Side-chain replacements in a nanobody against a Pricia antarctica oxygenase

The target was a 2OG-Fe(II) oxygenase superfamily protein from Pricia antarctica, possibly a single domain of it. The binder was a 126-residue nanobody, numbered here sequentially rather than by an antibody scheme.

Target sequence: MEIVPSGERGTNTFYDRENDYLDIHRDIDKCDLTLITCLYSALPPNSANGLLYLYLERQNEDLSSIYADRFWGYRTIALKPGQSILLQGGLVPNGINPMQANHRRIISALCYKRIS

Starting nanobody: QVQLVESGGGSVQAGGSLRLSCAASGNISNINSYGWFRQAPGKEREGVAALNVNRGKLYYADSVKGRFTVSLDNAKNTVYLQMNSLKPEDTALYYCAALRAPSSGGPGPGDFVEYWGQGTQVTVSA

In silico complex, binder last:
Amino acid sequence: MEIVPSGERGTNTFYDRENDYLDIHRDIDKCDLTLITCLYSALPPNSANGLLYLYLERQNEDLSSIYADRFWGYRTIALKPGQSILLQGGLVPNGINPMQANHRRIISALCYKRIS
Amino acid sequence: QVQLVESGGGSVQAGGSLRLSCAASGNISNINSYGWFRQAPGKEREGVAALNVNRGKLYYADSVKGRFTVSLDNAKNTVYLQMNSLKPEDTALYYCAALRAPSSGGPGPGDFVEYWGQGTQVTVSA
């Protein structure tokens, strides 16, 4: 599998207010693969908040079906600073669950396209 | 505001059983789902079982199907996880979670609110 950067600028997202979140979505058209990196995190190691969530088994479902049964297949990933995950974000429904007060995270997302 | 308090954790030998309880209190009228999650040291938190209150649907992770049963006692607002035929790989901190549906049905981003308990330890020795 060969990939190249999409040509889009990456994003850095600051999650620094209570209830900052990213709702369930699929990454839009130019992102065959998304490299998600935690740049900064001031959350306890076992925090249930501000985490990447995803639905590996529900790639073919409408988001409305996922809204109806959001805990089905719900998986969270607690990236530590400097850790990354590579996600087929155009296929895998994903988001960031809500932040708690007095906690902060910075998440980087870089978009890649398949050539072949 | 929803508060979730887990109990029933402990130590048991392989092949044994435990029943976890999760007492829910506060503003619980709009809870859409309850879930049990677990986290072993050094691993990500994974979903174990879930119950959609409104649809009556149950979910179990493949690793626990046939061994674990989730249920809800509406009179006590308590969610249970019956764990049978326990294995050492079931050792983890077990969390109860609740998903509250939005008060209004507005369009746009998901308005569900997640609540989490503090966790209860389950240890299964060989």
């Amino acid at each position: 599998m060969e990939i190249v950067p999409s040509g889009e600028r990456g994003t850095n997202t600051f999650y620094d207010r209570e209830n900052d979140y990213l709702d369930i979505h699929r990454d839009i058209d130019k992102c065959d693969l998304t490299l998600i990196t935690c740049l900064y995190s001031a959350l306890p190691p076992n925090s249930a908040n501000g985490l990447l969530y995803l639905y590996l088994e529900r790639q073919n479902e409408d988001l409305s079906s996922i809204y109806a049964d959001r805990f089905w297949g719900y998986r969270t990933i607690a990236l530590k600073p400097g850790q990354s995950i590579l996600l087929q974000g155009g296929l895998v429904p994903n988001g960031i669950n809500p932040m708690q007060a007095n906690h902060r995270r910075i998440i980087s997302a870089l978009c890649y396209k398949r050539i072949s | 505001q929803v508060q979730l308090v887990e109990s029933g954790g402990g130590s048991v030998q392989a092949g044994g059983s435990l029943r976890l309880s999760c007492a829910a209190s506060g503003n619980i009228s709009n809870i859409n789902s309850y879930g049990w999650f677990r986290q072993a040291p050094g691993k990500e938190r994974e979903g174990v079982a879930a119950l959609n209150v409104n649809r009556g649907k149950l979910y179990y992770a493949d690793s626990v199907k046939g061994r674990f049963t989730v249920s809800l006692d509406n009179a006590k607002n308590t969610v249970y996880l019956q764990m049978n035929s326990l294995k050492p790989e079931d050792t983890a901190l077990y969390y109860c979670a609740a998903l509250r549906a939005p008060s209004s049905g507005g369009p746009g981003p998901g308005d569900f609110v997640e609540y989490w308990g503090q966790g209860t330890q389950v240890t299964v020795s060989a």

The site centered on the target's Tyr67 to Tyr74, a stretch running from a short helix into a loop rich in aromatic and charged side chains. In the starting design, binder Ser33, Phe37, Ala50, Ala97 and Leu99 surrounded target Phe71. The binder's CDR2 loop met target Ala68, Asp69 and Trp72, while CDR3 reached target Asp23, Tyr67, Arg70, Tyr74 and Asn97.

All structures and binding changes described here were computed by a model that judges predicted interfaces, and none was measured. Each variant was built on, and compared with, the best design so far, called the incumbent.

The variant Y59R/L99I scored far below the starting design. Binder Tyr59 in CDR2 had rested against target Trp72, and binder Leu99 in CDR3 against target Arg70 and Phe71. The variant could not be placed reliably, so its contacts were unknown. Trading an aromatic ring for a flexible cation, or moving a branch closer to the backbone, could each have spoiled the packing.

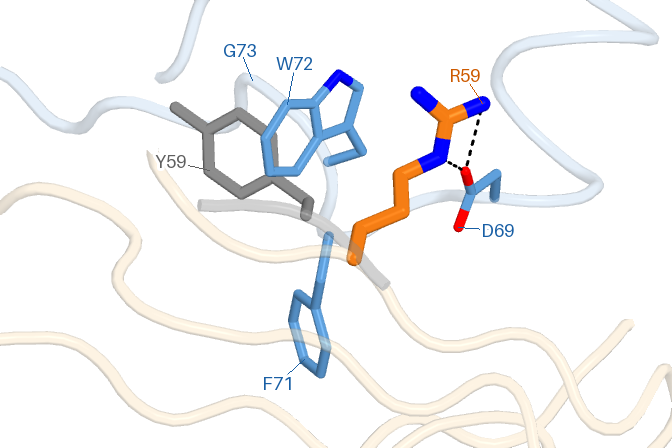
Y59R, with the old side chain gray, the new one orange, and target Asp69, Phe71, Trp72 and Gly73 blue. Throughout, dashed lines are the polar contacts of just the one model drawn; the text follows the consensus of the predictions, so the two can differ.

E114P was predicted to bind more tightly and became the incumbent. In CDR3, binder Glu114 had touched and hydrogen-bonded to target Tyr74 and Asn97, whereas proline lay against the rings of target Phe71 and Tyr74. The pose shifted: binder Asn32 and the Arg100 backbone gained hydrogen bonds to target Arg70, and binder Pro102 met target Tyr67, while contacts with target Asn46 and Asp23 were lost. A compact, nonpolar ring probably suited this aromatic patch better than a charge, and may also have stiffened the loop.

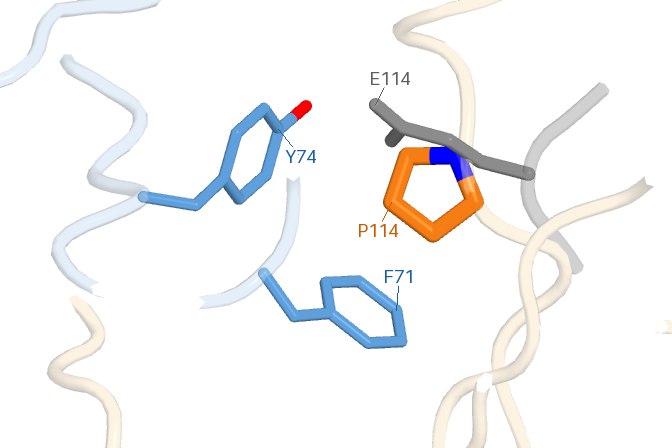
E114P beside target Phe71 and Tyr74, with the old binder laid onto the new pose.

N52I/Y59F was expected to be a much weaker binder than the incumbent. Binder Asn52 had hydrogen-bonded to the target's Ala68 backbone and Asp69. In this incumbent, binder Tyr59 also hydrogen-bonded to Asp69, besides lying against it and target Trp72. No dependable pose emerged. Both replacements removed polar groups facing a carboxylate, a plausible cause, though their separate costs were unknown.

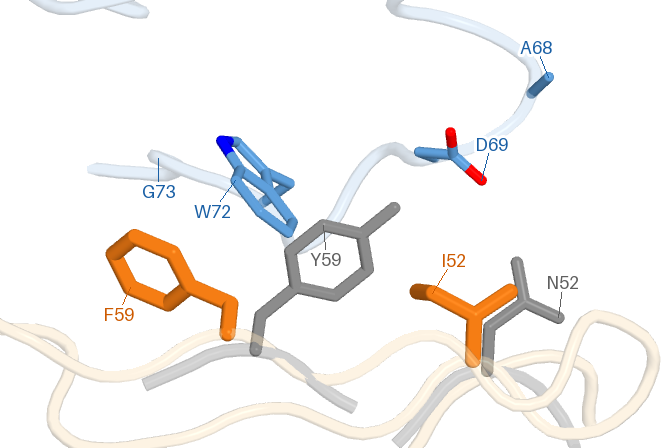
N52I/Y59F near target Ala68, Asp69, Trp72 and Gly73.

V53I scored about level with the incumbent and was not kept. Neither valine nor isoleucine at this CDR2 position made lasting contact with the target, so the extra carbon apparently had nothing to act on.

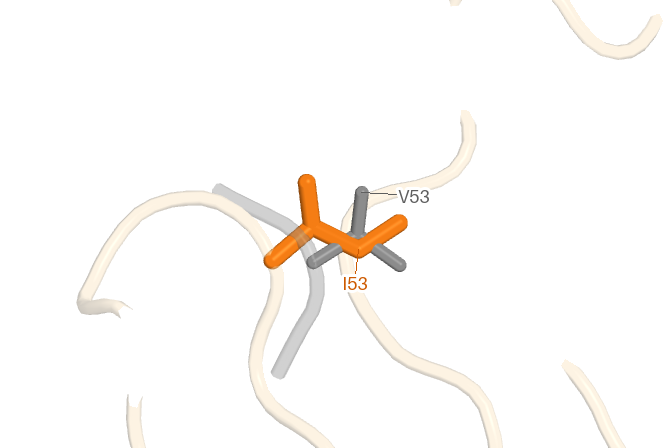
V53I, with no target residue close enough to be drawn.

By the score, P114L was far inferior. Binder Pro114 had nestled against target Phe71 and Tyr74, and with leucine the model found no convincing arrangement of the complex. Since leucine is also nonpolar, hydrophobicity alone seemed insufficient here. Proline's compact shape or its restraint of the backbone probably mattered.

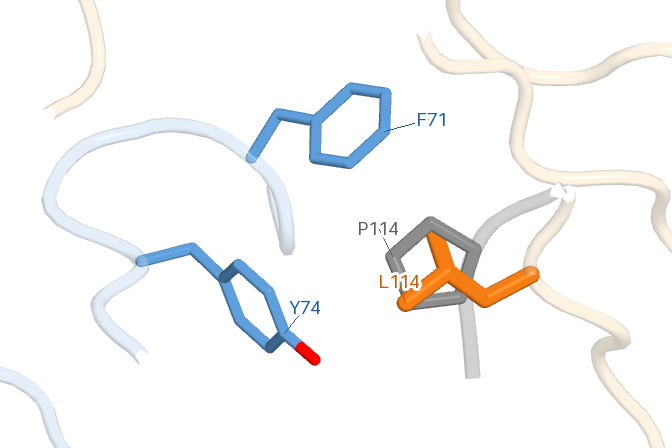
P114L beside target Phe71 and Tyr74, with the variant laid onto the earlier design's pose.

G110F left predicted binding essentially unchanged, and the incumbent stayed. Binder Gly110 in CDR3 had only grazed target Pro98, while phenylalanine lay against both Pro98 and target Asn19. Meanwhile, the backbone of binder Gly106 lost its hydrogen bond to target Tyr67. There was room for a ring, but the added contact brought no net benefit.

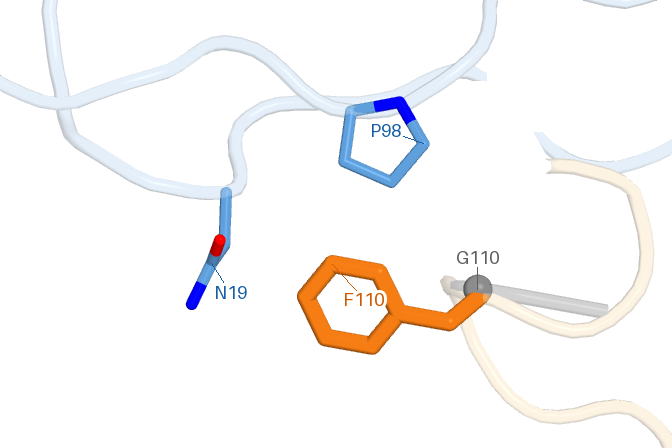
G110F near target Asn19 and Pro98.

P109V/V113L was predicted to stabilize the complex greatly and took over as the incumbent, retaining E114P. Binder Pro109 had touched target Tyr21, and valine extended this to target Asn19 and Pro98. Binder Val113 had lain against target Asn97 and Pro98; leucine kept those partners, reached target Ala48 and Asn49, and added a backbone hydrogen bond to Asn97. The backbones of binder Ser103 and Gly106 lost their hydrogen bonds to target Tyr67. Broader packing by medium-sized aliphatic side chains probably outweighed that loss, although neither CDR3 replacement was tested alone.

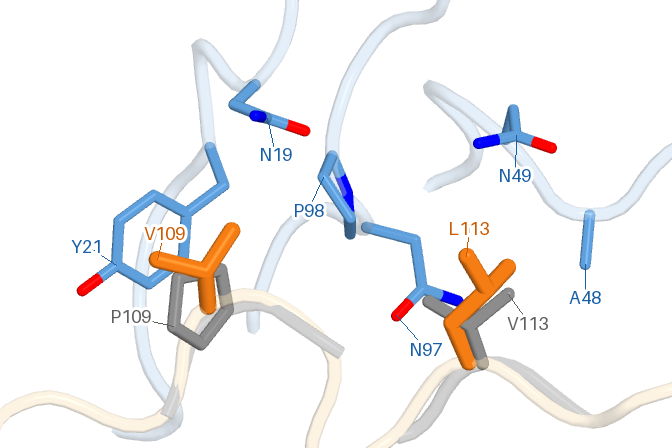
P109V/V113L among target Asn19, Tyr21, Ala48, Asn49, Asn97 and Pro98.

N52Q scored far below this incumbent. Binder Asn52 had still been hydrogen-bonded to target Asp69 and the Ala68 backbone, and the glutamine variant had no trustworthy pose. Glutamine carries the same amide one carbon farther out, which suggested that the position needed the right reach as well as polarity.

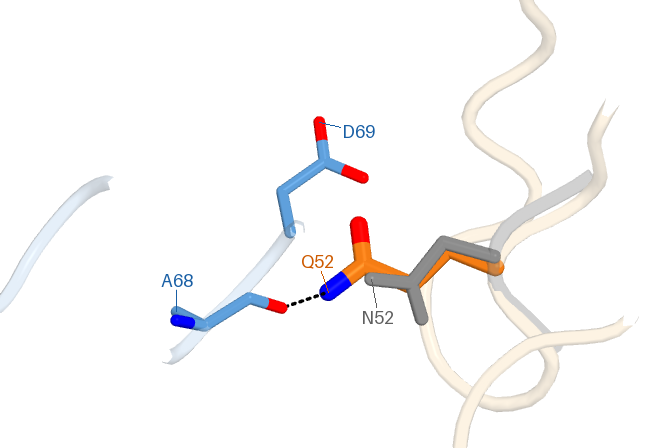
N52Q beside target Ala68 and Asp69.

With D111F, the nanobody was predicted to bind much more weakly. Binder Asp111 in CDR3 had leaned on target Tyr67 and hydrogen-bonded through its backbone to target Arg70. The variant's placement was too uncertain to read contacts from. Phenylalanine retains the backbone atoms, but its bulk may have displaced them, and it removed a negative charge near the arginine.

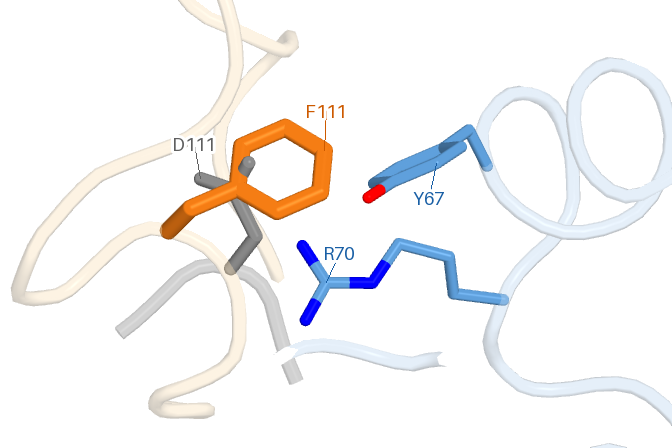
D111F beside target Tyr67 and Arg70.

Y34H was neither superior nor inferior by the score and was set aside. Both tyrosine and histidine at this CDR1 position merely brushed target Phe71, consistent with a side chain that contributed little to the interface.

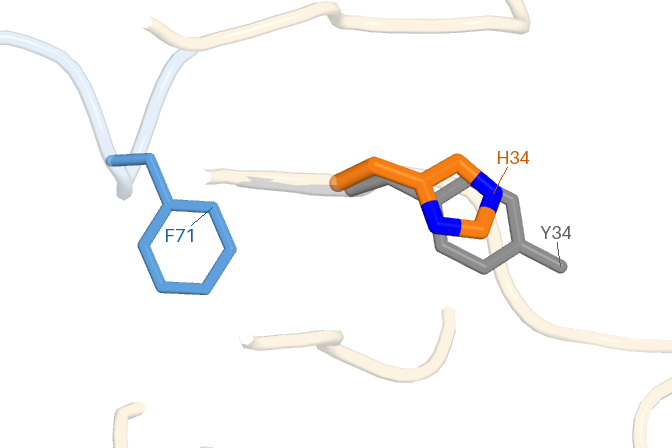
Y34H near target Phe71.

Y59W/V109W was predicted to destabilize the complex severely. Binder Trp59 kept tyrosine's contact with target Trp72 and added target Gly73, while binder Trp109 touched target Asn19, Tyr21 and Pro98, just as valine had. Elsewhere, binder Phe112 and Leu113 lost their backbone hydrogen bonds to target Asn97, and Leu113 left target Ala48. The extra bulk may have pried this part of CDR3 away, though either tryptophan could have been responsible.

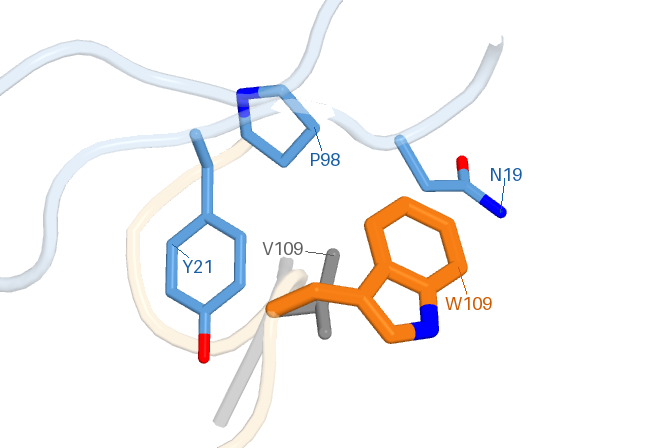
V109W among target Asn19, Tyr21 and Pro98.

A98S/L113Y was expected to be a far weaker binder. Binder Ala98 in CDR3 had scarcely reached target Phe71, whereas binder Leu113 had fitted among target Ala48, Asn49, Asn97 and Pro98, its backbone hydrogen-bonded to Asn97. The model could not settle on a pose. Tyrosine may have been too large for that space, but the serine's new hydroxyl could also have done harm.

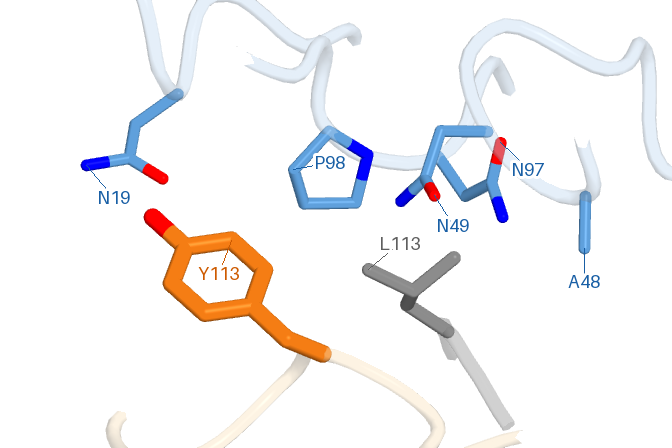
L113Y among target Asn19, Ala48, Asn49, Asn97 and Pro98.

F112Y/P114E scored well below the incumbent, a large drop. Binder Phe112 had sat among target Ile24, Tyr53, Tyr55, Tyr67 and Arg70, with backbone hydrogen bonds to target Tyr74 and Asn97; tyrosine kept only the Arg70 contact. Binder Glu114 regained its original hydrogen bonds to Tyr74 and Asn97 but gave up proline's contact with target Phe71. Binder Arg100 and Pro102 also lost their hold on Arg70, and Pro102 left Tyr67. Reversing the earlier proline replacement probably accounted for some of the drop, so the tyrosine's hydroxyl could not take all the blame.

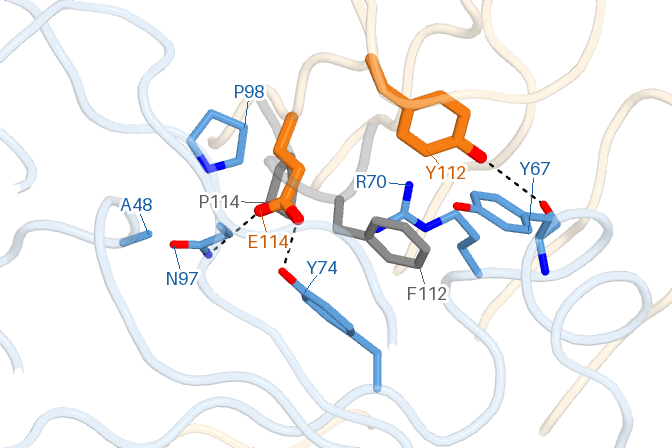
F112Y/P114E near target Ala48, Tyr67, Arg70, Tyr74, Asn97 and Pro98, with the old binder laid onto the new pose.

S33Y/P114L was far inferior by the score. Binder Ser33 in CDR1 had touched target Phe71, as had binder Pro114, which also met target Tyr74. No credible pose was obtained. Tyrosine might have crowded Phe71, but P114L alone had already scored far below an earlier incumbent, so little could be learned about position 33.

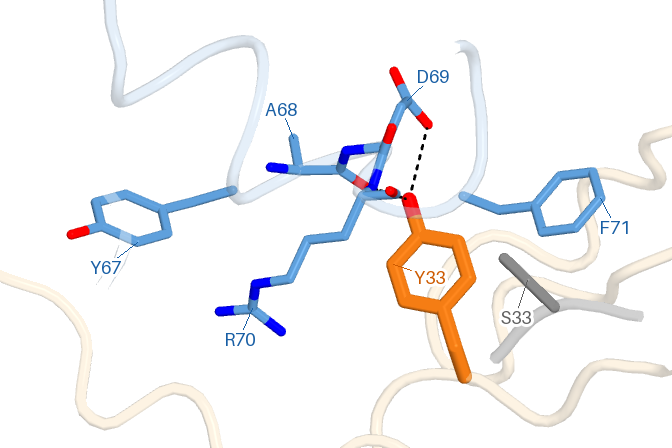
S33Y near target Tyr67, Ala68, Asp69, Arg70 and Phe71.

L99Y was predicted to bind far more weakly. Binder Leu99 had lain against target Arg70 and Phe71, and the tyrosine variant could not be positioned with any certainty. Although an aromatic ring can pair well with either partner, this space seemed to call for leucine's shape, a reading also compatible with the earlier variant containing L99I.

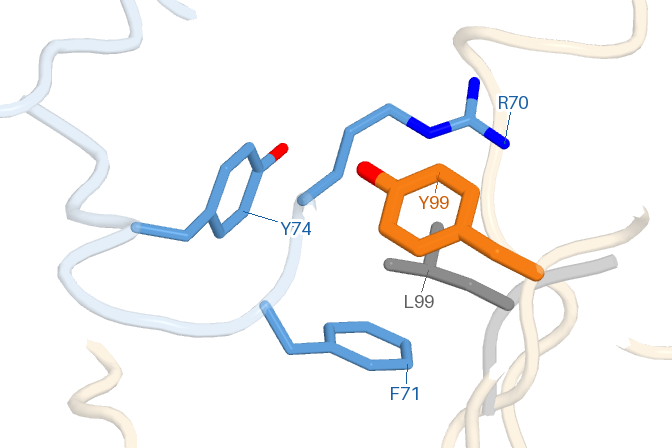
L99Y beside target Arg70, Phe71 and Tyr74.

G35L/A98S was predicted to destabilize the complex greatly. Binder Gly35 in CDR1 and Ala98 in CDR3 had each made only glancing contact with target Phe71, and the variant yielded no reliable pose. Such faint contacts did not explain the result. Leucine may have filled space that Phe71 needed, or either replacement may have disturbed the nanobody's own packing.

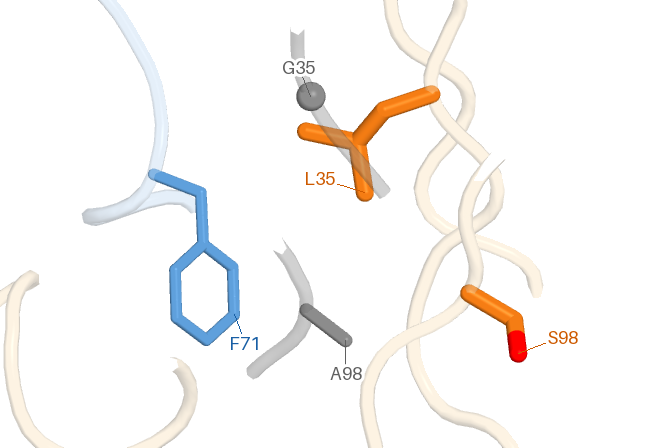
G35L/A98S near target Phe71.

The best design overall carried P109V/V113L/E114P, all in CDR3. It scored far above the starting nanobody, and its interface was predicted with confidence.

Final nanobody: QVQLVESGGGSVQAGGSLRLSCAASGNISNINSYGWFRQAPGKEREGVAALNVNRGKLYYADSVKGRFTVSLDNAKNTVYLQMNSLKPEDTALYYCAALRAPSSGGPGVGDFLPYWGQGTQVTVSA

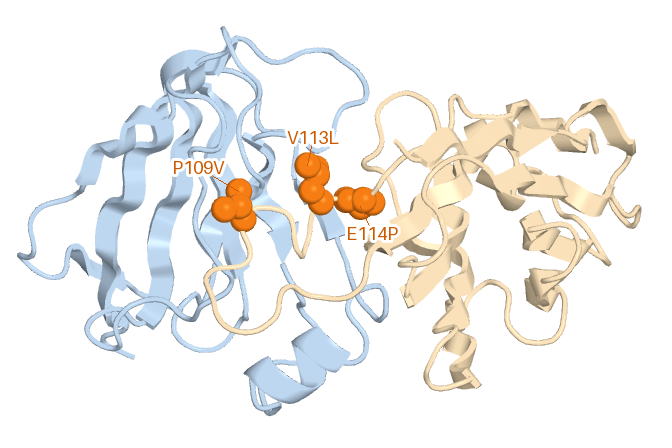
The whole final complex, target pale blue and binder pale orange, with side chains that differ from the start as orange spheres.

The predictions favored a close fit around target Phe71, supplied by binder Ser33, Phe37, Ala50, Ala97, Leu99 and Pro114. Proline at 114 was preferred to glutamate or leucine, and leucine at 99 to tyrosine. Target Asp69 was served by polar partners: the short amide of binder Asn52 and salt bridges from binder Arg55 and Lys57, which were never varied. Binder Tyr59 covered target Trp72, and every variant replacing it scored far lower, though always with a second replacement present.

Along CDR3, the model favored binder Asp111 beside target Tyr67 and Arg70, Phe112 in the largely aromatic pocket around target Tyr53, Tyr55 and Tyr67, and medium-sized aliphatic side chains at 109 and 113 around target Pro98, with backbone hydrogen bonds to target Asn97 intact. The replacements tried at binder positions 34, 53 and 110 made little predicted difference. The predictions argued against lengthening Asn52, stripping polar groups from around target Asp69, and forcing large aromatic rings into positions where smaller side chains already fitted.